Designing a helical minibinder for ribosomal protein bS20

The binder covers a largely helical surface, rich in arginine and lysine, on the small ribosomal subunit protein bS20 from a Candidatus Dojkabacteria bacterium. The starting design has 85 residues in two helices. Nothing here is measured: every structure and outcome is a computed prediction.

Target sequence: MPNLKTSIKDLRQSKKRREYNRARRSSLRNAEHDMRKYIREEDQAAAEKSLPRLYKVIDKAAKTGVIKIQTAARKKSRLSRKVNSLSAPDVKASKKTS

Starting binder: DVEELDDLLDDLDFAILDLQRIIRRYRRMLRRSGSRPSRRRIRIILRILERIRRRLEITHIRLLKIINAVEDFEDKIRAKKKKNQ

Co-folded model of the target and the binder:
């Protein structure tokens, strides 16, 4: 008979790992949700202020295997572009050229 | 797998942000439009864009549920694999 106690422990550890991963994913999603809100509302100051903290959350998620390193790099690049577009609306380039 | 689905979720998030920016641009055009036919065309476009945005947000919710379900399934497979050793 397989060890029933070991089987129950494995199921409980799987559930705990799922809960841990969900908590980390939820933390990442909450931080991303806040940033998307700032971008949607065009709140440049809040977006710029929150960006370093969001990078740390994304990097931690990659370091702990919740997301791949490529995914983390993509998330940061896309967020940075969106935040930068808040500070650089339409450019009236004709004035700059002689 | 879960990481591919998470990448898709991220794509969806950014598509929604892009769509919101496009909708905002069309609302600005609507305010500037002086002719009634132009305003009518812009309103039609906005209605379509808003419908697409809502569908993308529903898809986002569904995709998150799928990610949770896939994660649960993978945990069960790993538990079975250990038990059968």
């Amino acid at each position: 008979m397989p060890n029933l106690k070991t089987s129950i422990k494995d199921l409980r550890q799987s559930k705990k790992r799922r809960e841990y991963n969900r908590a980390r994913r939820s933390s990442l999603r909450n931080a991303e949700h806040d940033m998307r809100k700032y971008i949607r509302e065009e709140d440049q100051a809040a977006a710029e202020k929150s960006l370093p903290r969001l990078y740390k959350v994304i990097d931690k998620a990659a370091k702990t295997g919740v997301i791949k390193i490529q995914t983390a790099a993509r998330k940061k690049s896309r967020l940075s572009r969106k935040v930068n577009s808040l500070s650089a609306p339409d450019v009236k380039a004709s004035k700059k050229t002689s | 797998d879960v990481e591919e689905l998470d990448d898709l979720l991220d794509d969806l998030d950014f598509a929604i942000l892009d769509l919101q920016r496009i909708i905002r641009r069309y609302r600005r055009m609507l305010r500037r439009s002086g002719s009634r036919p132009s305003r009518r065309r812009i309103r039609i476009i906005l209605r379509i864009l808003e419908r697409i945005r809502r569908r993308l947000e529903i898809t986002h919710i569904r995709l998150l549920k799928i990610i949770n379900a896939v994660e649960d399934f993978e945990d069960k497979i790993r538990a079975k694999k250990k038990k059968n050793q």

Each step makes substitutions in the reference, the best design so far. Target residues are labelled as such, and all others belong to the binder.

The first step is L17->Q/E71->V. L17, in the first helix, rests against target R36 and I39, while E71, in the second, grazes target R22 and R25. With these installed, the design is predicted to be an inferior binder. It cannot be placed reliably on the target. A polar amide may suit the nonpolar I39 poorly, though the two changes cannot be separated.

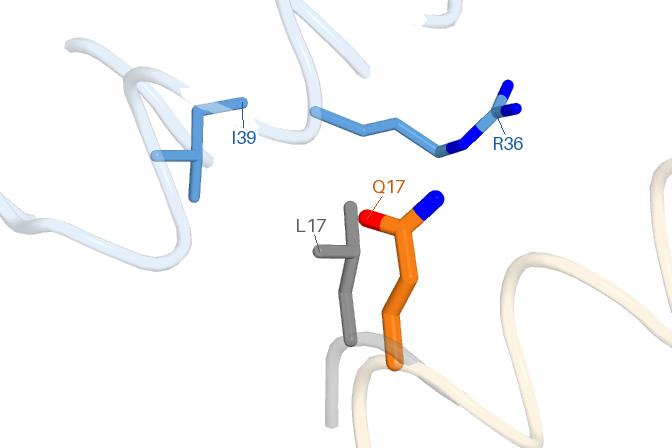
L17->Q beside target R36 and I39, with the variant overlaid on the earlier pose (old side chain gray, new orange, target residues blue). These views use one predicted model apiece and draw its polar contacts as dashes; the text counts only contacts that most of the models share.

H60->Q/R78->Q changes second-helix residues that have no lasting contact with the target. The variant's predicted binding is weaker than that of the reference, again with no dependable pose. The contacts do not explain this. The starting interface may be easily upset, which argues for caution in blaming any particular residue.

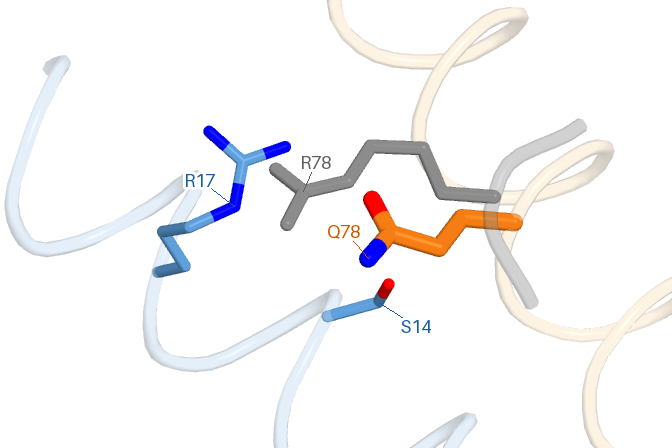
R78->Q near target S14 and R17, with the variant overlaid on the earlier pose.

Next is F14->L/R24->M/N68->D/E71->Q. F14 lies against target R78, L79 and K82. R24 hydrogen-bonds to the backbone of target R40 and forms a salt bridge with target E42, while N68 and E71 brush target R22. Afterwards, the modelled binder holds on more loosely than the reference, and its position is uncertain. Leucine offers less surface than the ring, and methionine cannot replace arginine's polar bonds, so either could contribute.

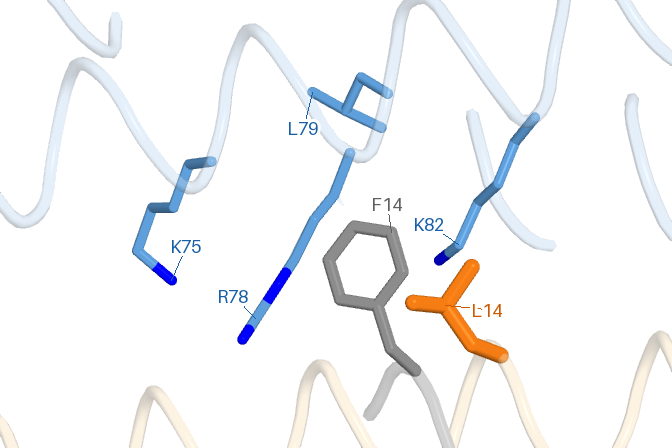
F14->L with target K75, R78, L79 and K82.

D13->A/F14->R/L17->I/R21->D alters a stretch of the first helix. Besides the F14 and L17 contacts, it involves D13, which pairs with target R36, and R21, which sits near the like-charged target K82. In the prediction, the set seems unfavorable to binding. No clear pose emerges, but arginine at 14 would bring positive charge into an already positive site.

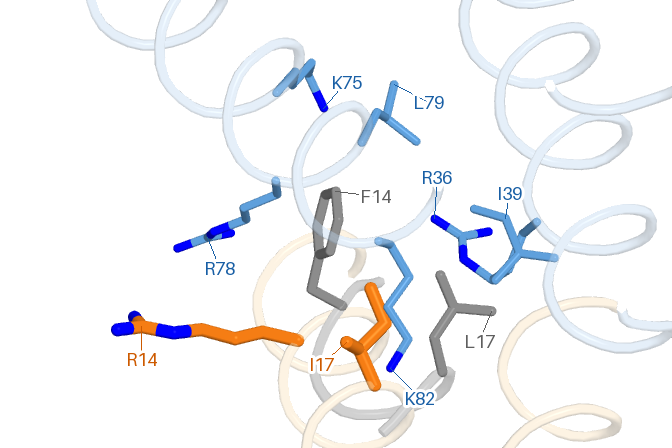
F14->R and L17->I among target R36, I39, K75, R78, L79 and K82.

F14->K/R24->K replaces the ring beside target L79 and the arginine that grips target R40 and E42. With both lysines in place, the binder is expected to be inferior, and its placement is unresolved. Lysine at 14 probably meets the same repulsion as arginine, and at 24 it keeps the charge but offers fewer hydrogen bonds.

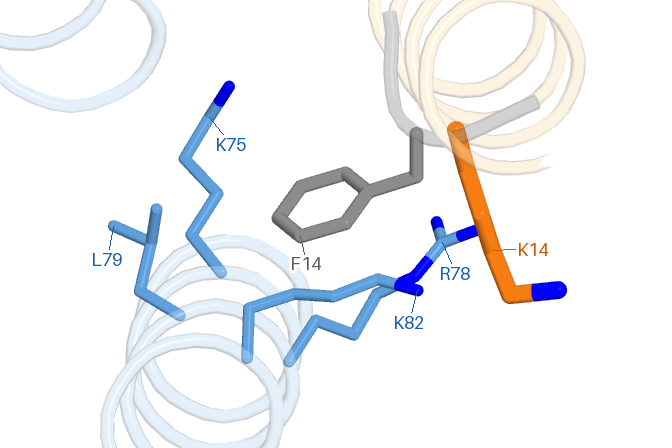
F14->K near target K75, R78, L79 and K82, with the variant overlaid on the earlier pose.

F14->W/L17->V changes the residues that meet target R78, L79 and K82 on one side and target R36 and I39 on the other. Computed binding is stronger than that of the reference, and this variant replaces it. W14 keeps the old contacts and also reaches target R36 and I39, while V17 adds target R40. Salt bridges appear from D7 to target R74 and from R21 to target E42. The larger ring likely spans the two target helices, with the smaller valine leaving it room.

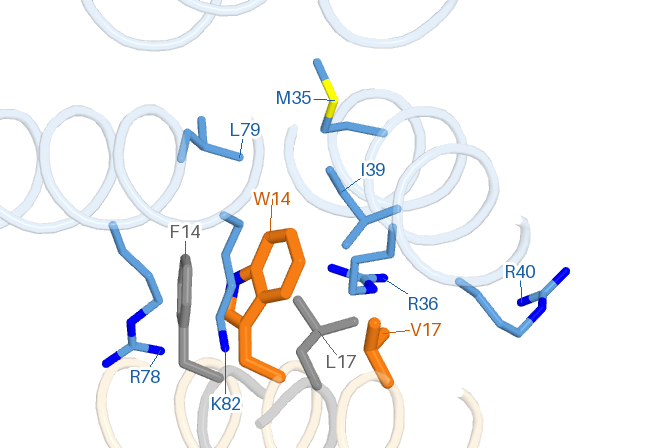
F14->W and L17->V among target M35, R36, I39, R40, R78, L79 and K82.

In D11->Q/W14->Y, the residues replaced are that tryptophan and an aspartate paired with target R74 and R78. After the change, the binder is predicted to hold on more loosely than the reference. It adopts a different pose, with Q11 out of steady contact and Y14 against target R25 and I67. The charge pairs and the large ring may together fix the original position.

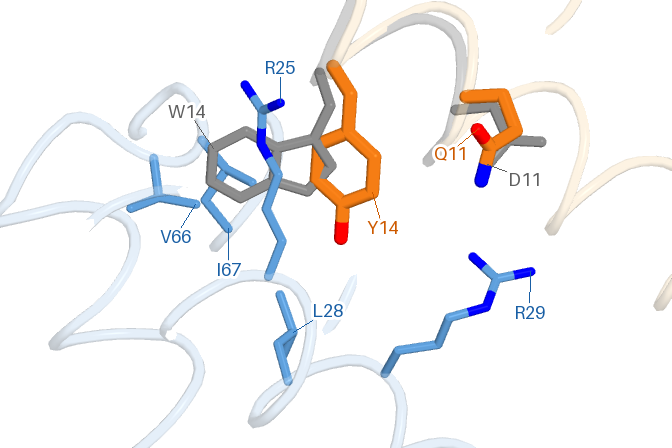
The W14->Y/D11->Q variant with target R25, L28, R29, V66 and I67, the old binder overlaid on the new pose.

R78->F/K82->H replaces positive residues late in the second helix, neither in steady contact with the target. The pair appears favorable to modelled binding and is carried forward. F78 now lies against target L11 and S14, and H82 against target L11. The rings probably extend the interface by covering this leucine, and shedding positive charge may also help.

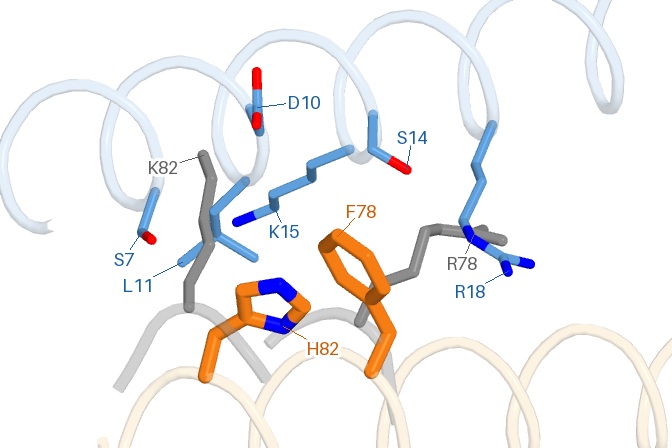
R78->F and K82->H near target S7, D10, L11, S14, K15 and R18, with the old binder overlaid on the new pose.

The next step is E3->Q/R21->Y. E3 touches target K68 and hydrogen-bonds to target T71. R21 now touches target I39, pairs with target E42 and hydrogen-bonds to target S85. The result is a predicted equivalent binder, so the reference stays. Both new residues make only glancing contact, but gains elsewhere, including a salt bridge from D10 to target R36, may compensate.

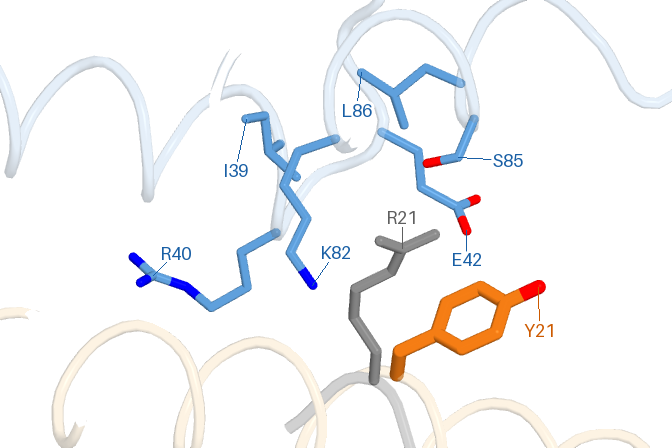
R21->Y with target I39, R40, E42, K82, S85 and L86.

D10->E/D18->Y/E71->Q/H82->Y spans both helices. D10 pairs with target K75 and R78, D18 with target K82, and E71 with target R22 and R25, while H82 covers target L11. This variant's predicted binding is far weaker than that of the reference. E10 keeps the bridge to target K75 but loses target R78 and stays near the like-charged target E32. Y18 and Q71 still touch the target without salt bridges, and Y82 only skims target I8 and L11. The accumulated loss of charge pairing is a plausible cause.

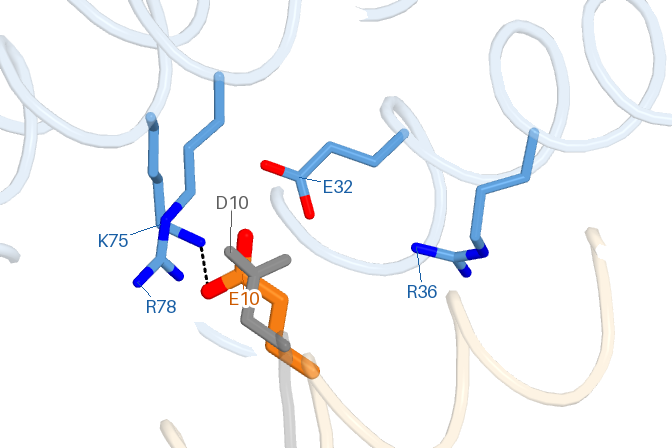
D10->E with target E32, R36, K75 and R78.

D13->G/Q20->A/M29->Y/K81->A changes the aspartate paired with target R36, a glutamine against target R40, and residues 29 and 81, which lack steady contacts. The resulting binder is computed to hold on more tightly and becomes the reference. G13 hardly meets target R36, which pairs with D10 instead. A20 still touches target R40, which gains E57 as a partner, and F78 reaches target R18. Smaller side chains may let these arginines settle better.

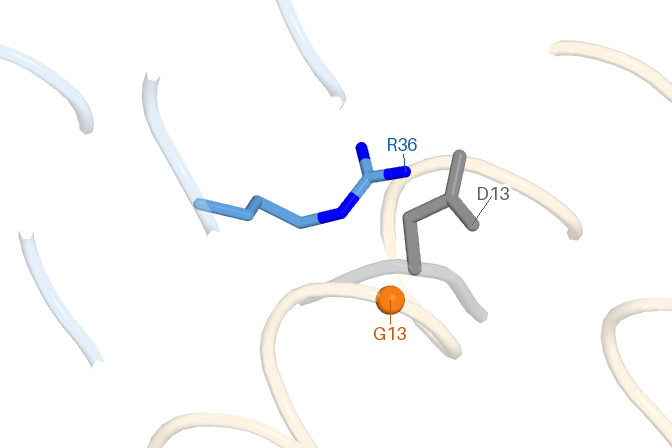
D13->G beside target R36.

In D7->L/R28->S/E71->Q/Q85->M, D7 lightly touches target T71 and R74, R28 grazes target E42, and Q85 has no steady partner. E71 pairs with target R22, R25 and R29. The set seems inconsequential for predicted binding and is not kept. Q71 loses the salt bridges and S28 loses contact, while L7 settles against target T71 and M85 brushes target L11. Added nonpolar contact may offset the losses, so the charge at 71 is evidently not indispensable.

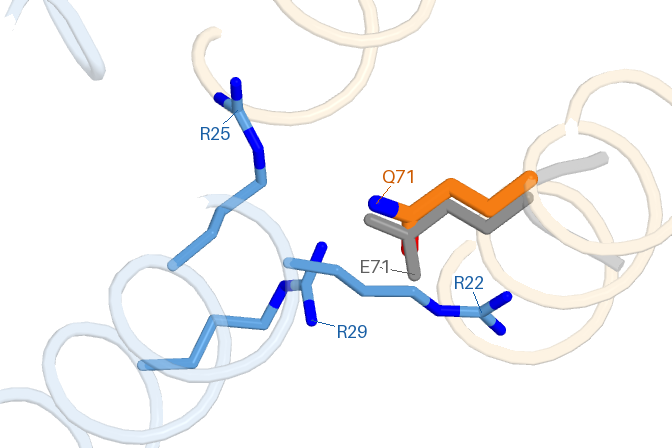
E71->Q with target R22, R25 and R29.

G13->A/L64->N replaces the glycine beside target R36 and a leucine resting on target R29. With these installed, the model gives an inferior binder. A13 makes fuller contact with target R36, but N64 lets go of target R29, and D11 loses its bridge to target R74. Lost leucine packing could be responsible, as could crowding at 13.

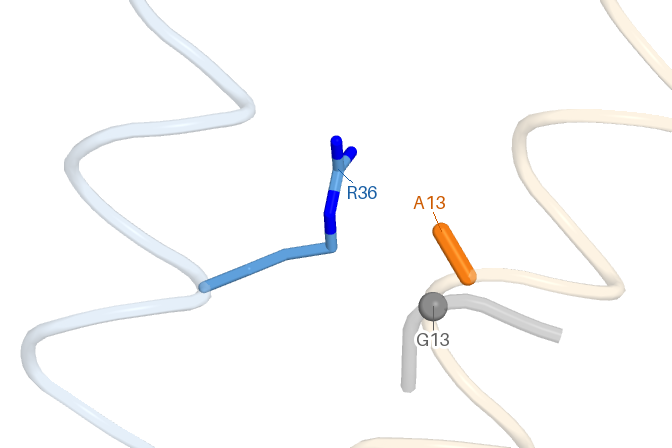
G13->A beside target R36.

N68->Q/E74->D involves a backbone hydrogen bond between N68 and target R22, and a faint contact between E74 and target R18. Predicted binding is on par with that of the reference, which is retained. Q68 loses its hydrogen bond while D74 gains a backbone one with target R18, apparently an even trade.

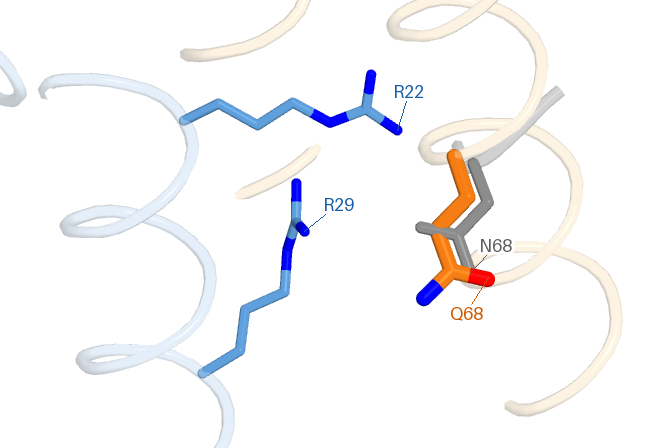
N68->Q with target R22 and R29.

D72->F/F78->A replaces an aspartate paired with target R22 and the ring lying along target S14 and R18. Afterwards, the binder is expected to hold on more loosely than the reference. F72 finds no steady partner, A78 scarcely reaches target R18, and the bridges from E71 to target R22 and E57 to target R40 disappear. A ring seems useful only where there is surface for it to cover.

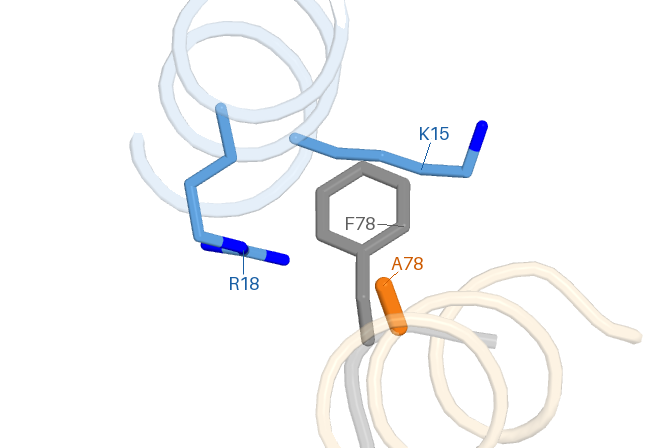
F78->A near target K15 and R18, with the old binder overlaid on the new pose.

D7->L/R53->L/K65->I/K80->N changes the aspartate at the edge of target T71 and R74, along with basic residues that have no steady contacts. The combination seems favorable to predicted binding and becomes the reference. L7 remains in light contact, L53 just reaches target R40, and I65 and N80 stay clear. These contacts explain little, and L7 was also in an earlier neutral set. Reduced positive charge facing a basic target is a possible reason.

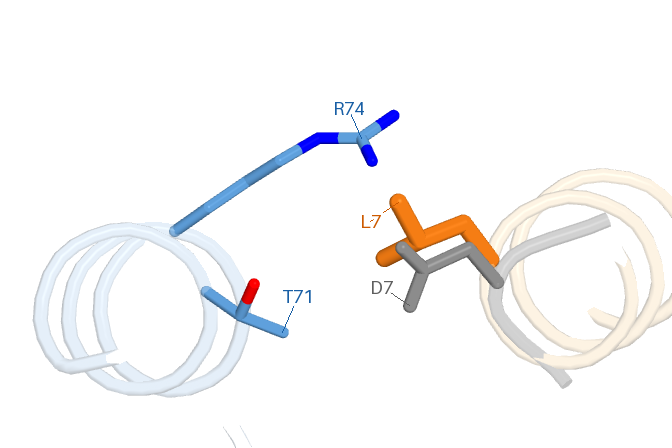
D7->L beside target T71 and R74.

S38->D/I44->R/H60->Y/I77->L changes second-helix residues of which only H60 meets the target, lightly, at R36. The result is computed to be an equivalent binder and is not kept. Y60 hydrogen-bonds to target R36 and the others stay out of contact. An extra bond to an arginine that is already engaged may add little.

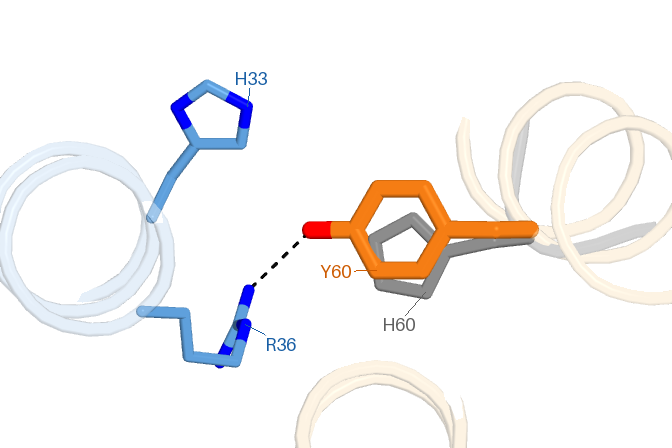
H60->Y with target H33 and R36.

The best design is therefore the reference reached with D7->L/R53->L/K65->I/K80->N. It also carries F14->W/L17->V, R78->F/K82->H and D13->G/Q20->A/M29->Y/K81->A. It is predicted to bind far better than the starting design, with a confidently modelled interface.

Final binder: DVEELDLLLDDLGWAIVDLARIIRRYRRYLRRSGSRPSRRRIRIILRILERILRRLEITHIRLLIIINAVEDFEDKIFANAHKNQ

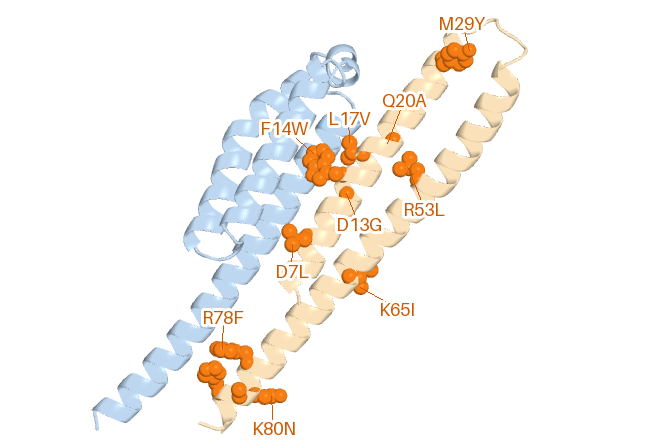
The final complex, with the target pale blue, the binder pale orange and side chains that differ from the start as orange spheres.

The predictions favor a large aromatic anchor, W14, between target R36 and I39 and target R78, L79 and K82, with compact neighbors G13, V17 and A20. They also favor a second patch, with F78 along target S14, K15 and R18 and H82 on target L11. Around these, acidic side chains suit the target's basic ones: D10, D11 and D18 meet target R36, R74, K75, R78 and K82, while E71, D72 and D75 meet target R18, R22, R25 and R29. Positive charge fits mainly near target E42, where R21, R24 and R28 gather.

The predictions discourage smaller or charged residues at 14, alanine at 78, a polar replacement for L64, the loss of several salt bridges at once and, more tentatively, unpaired lysines and arginines. Because every step combines substitutions, these preferences are inferred from groups of changes.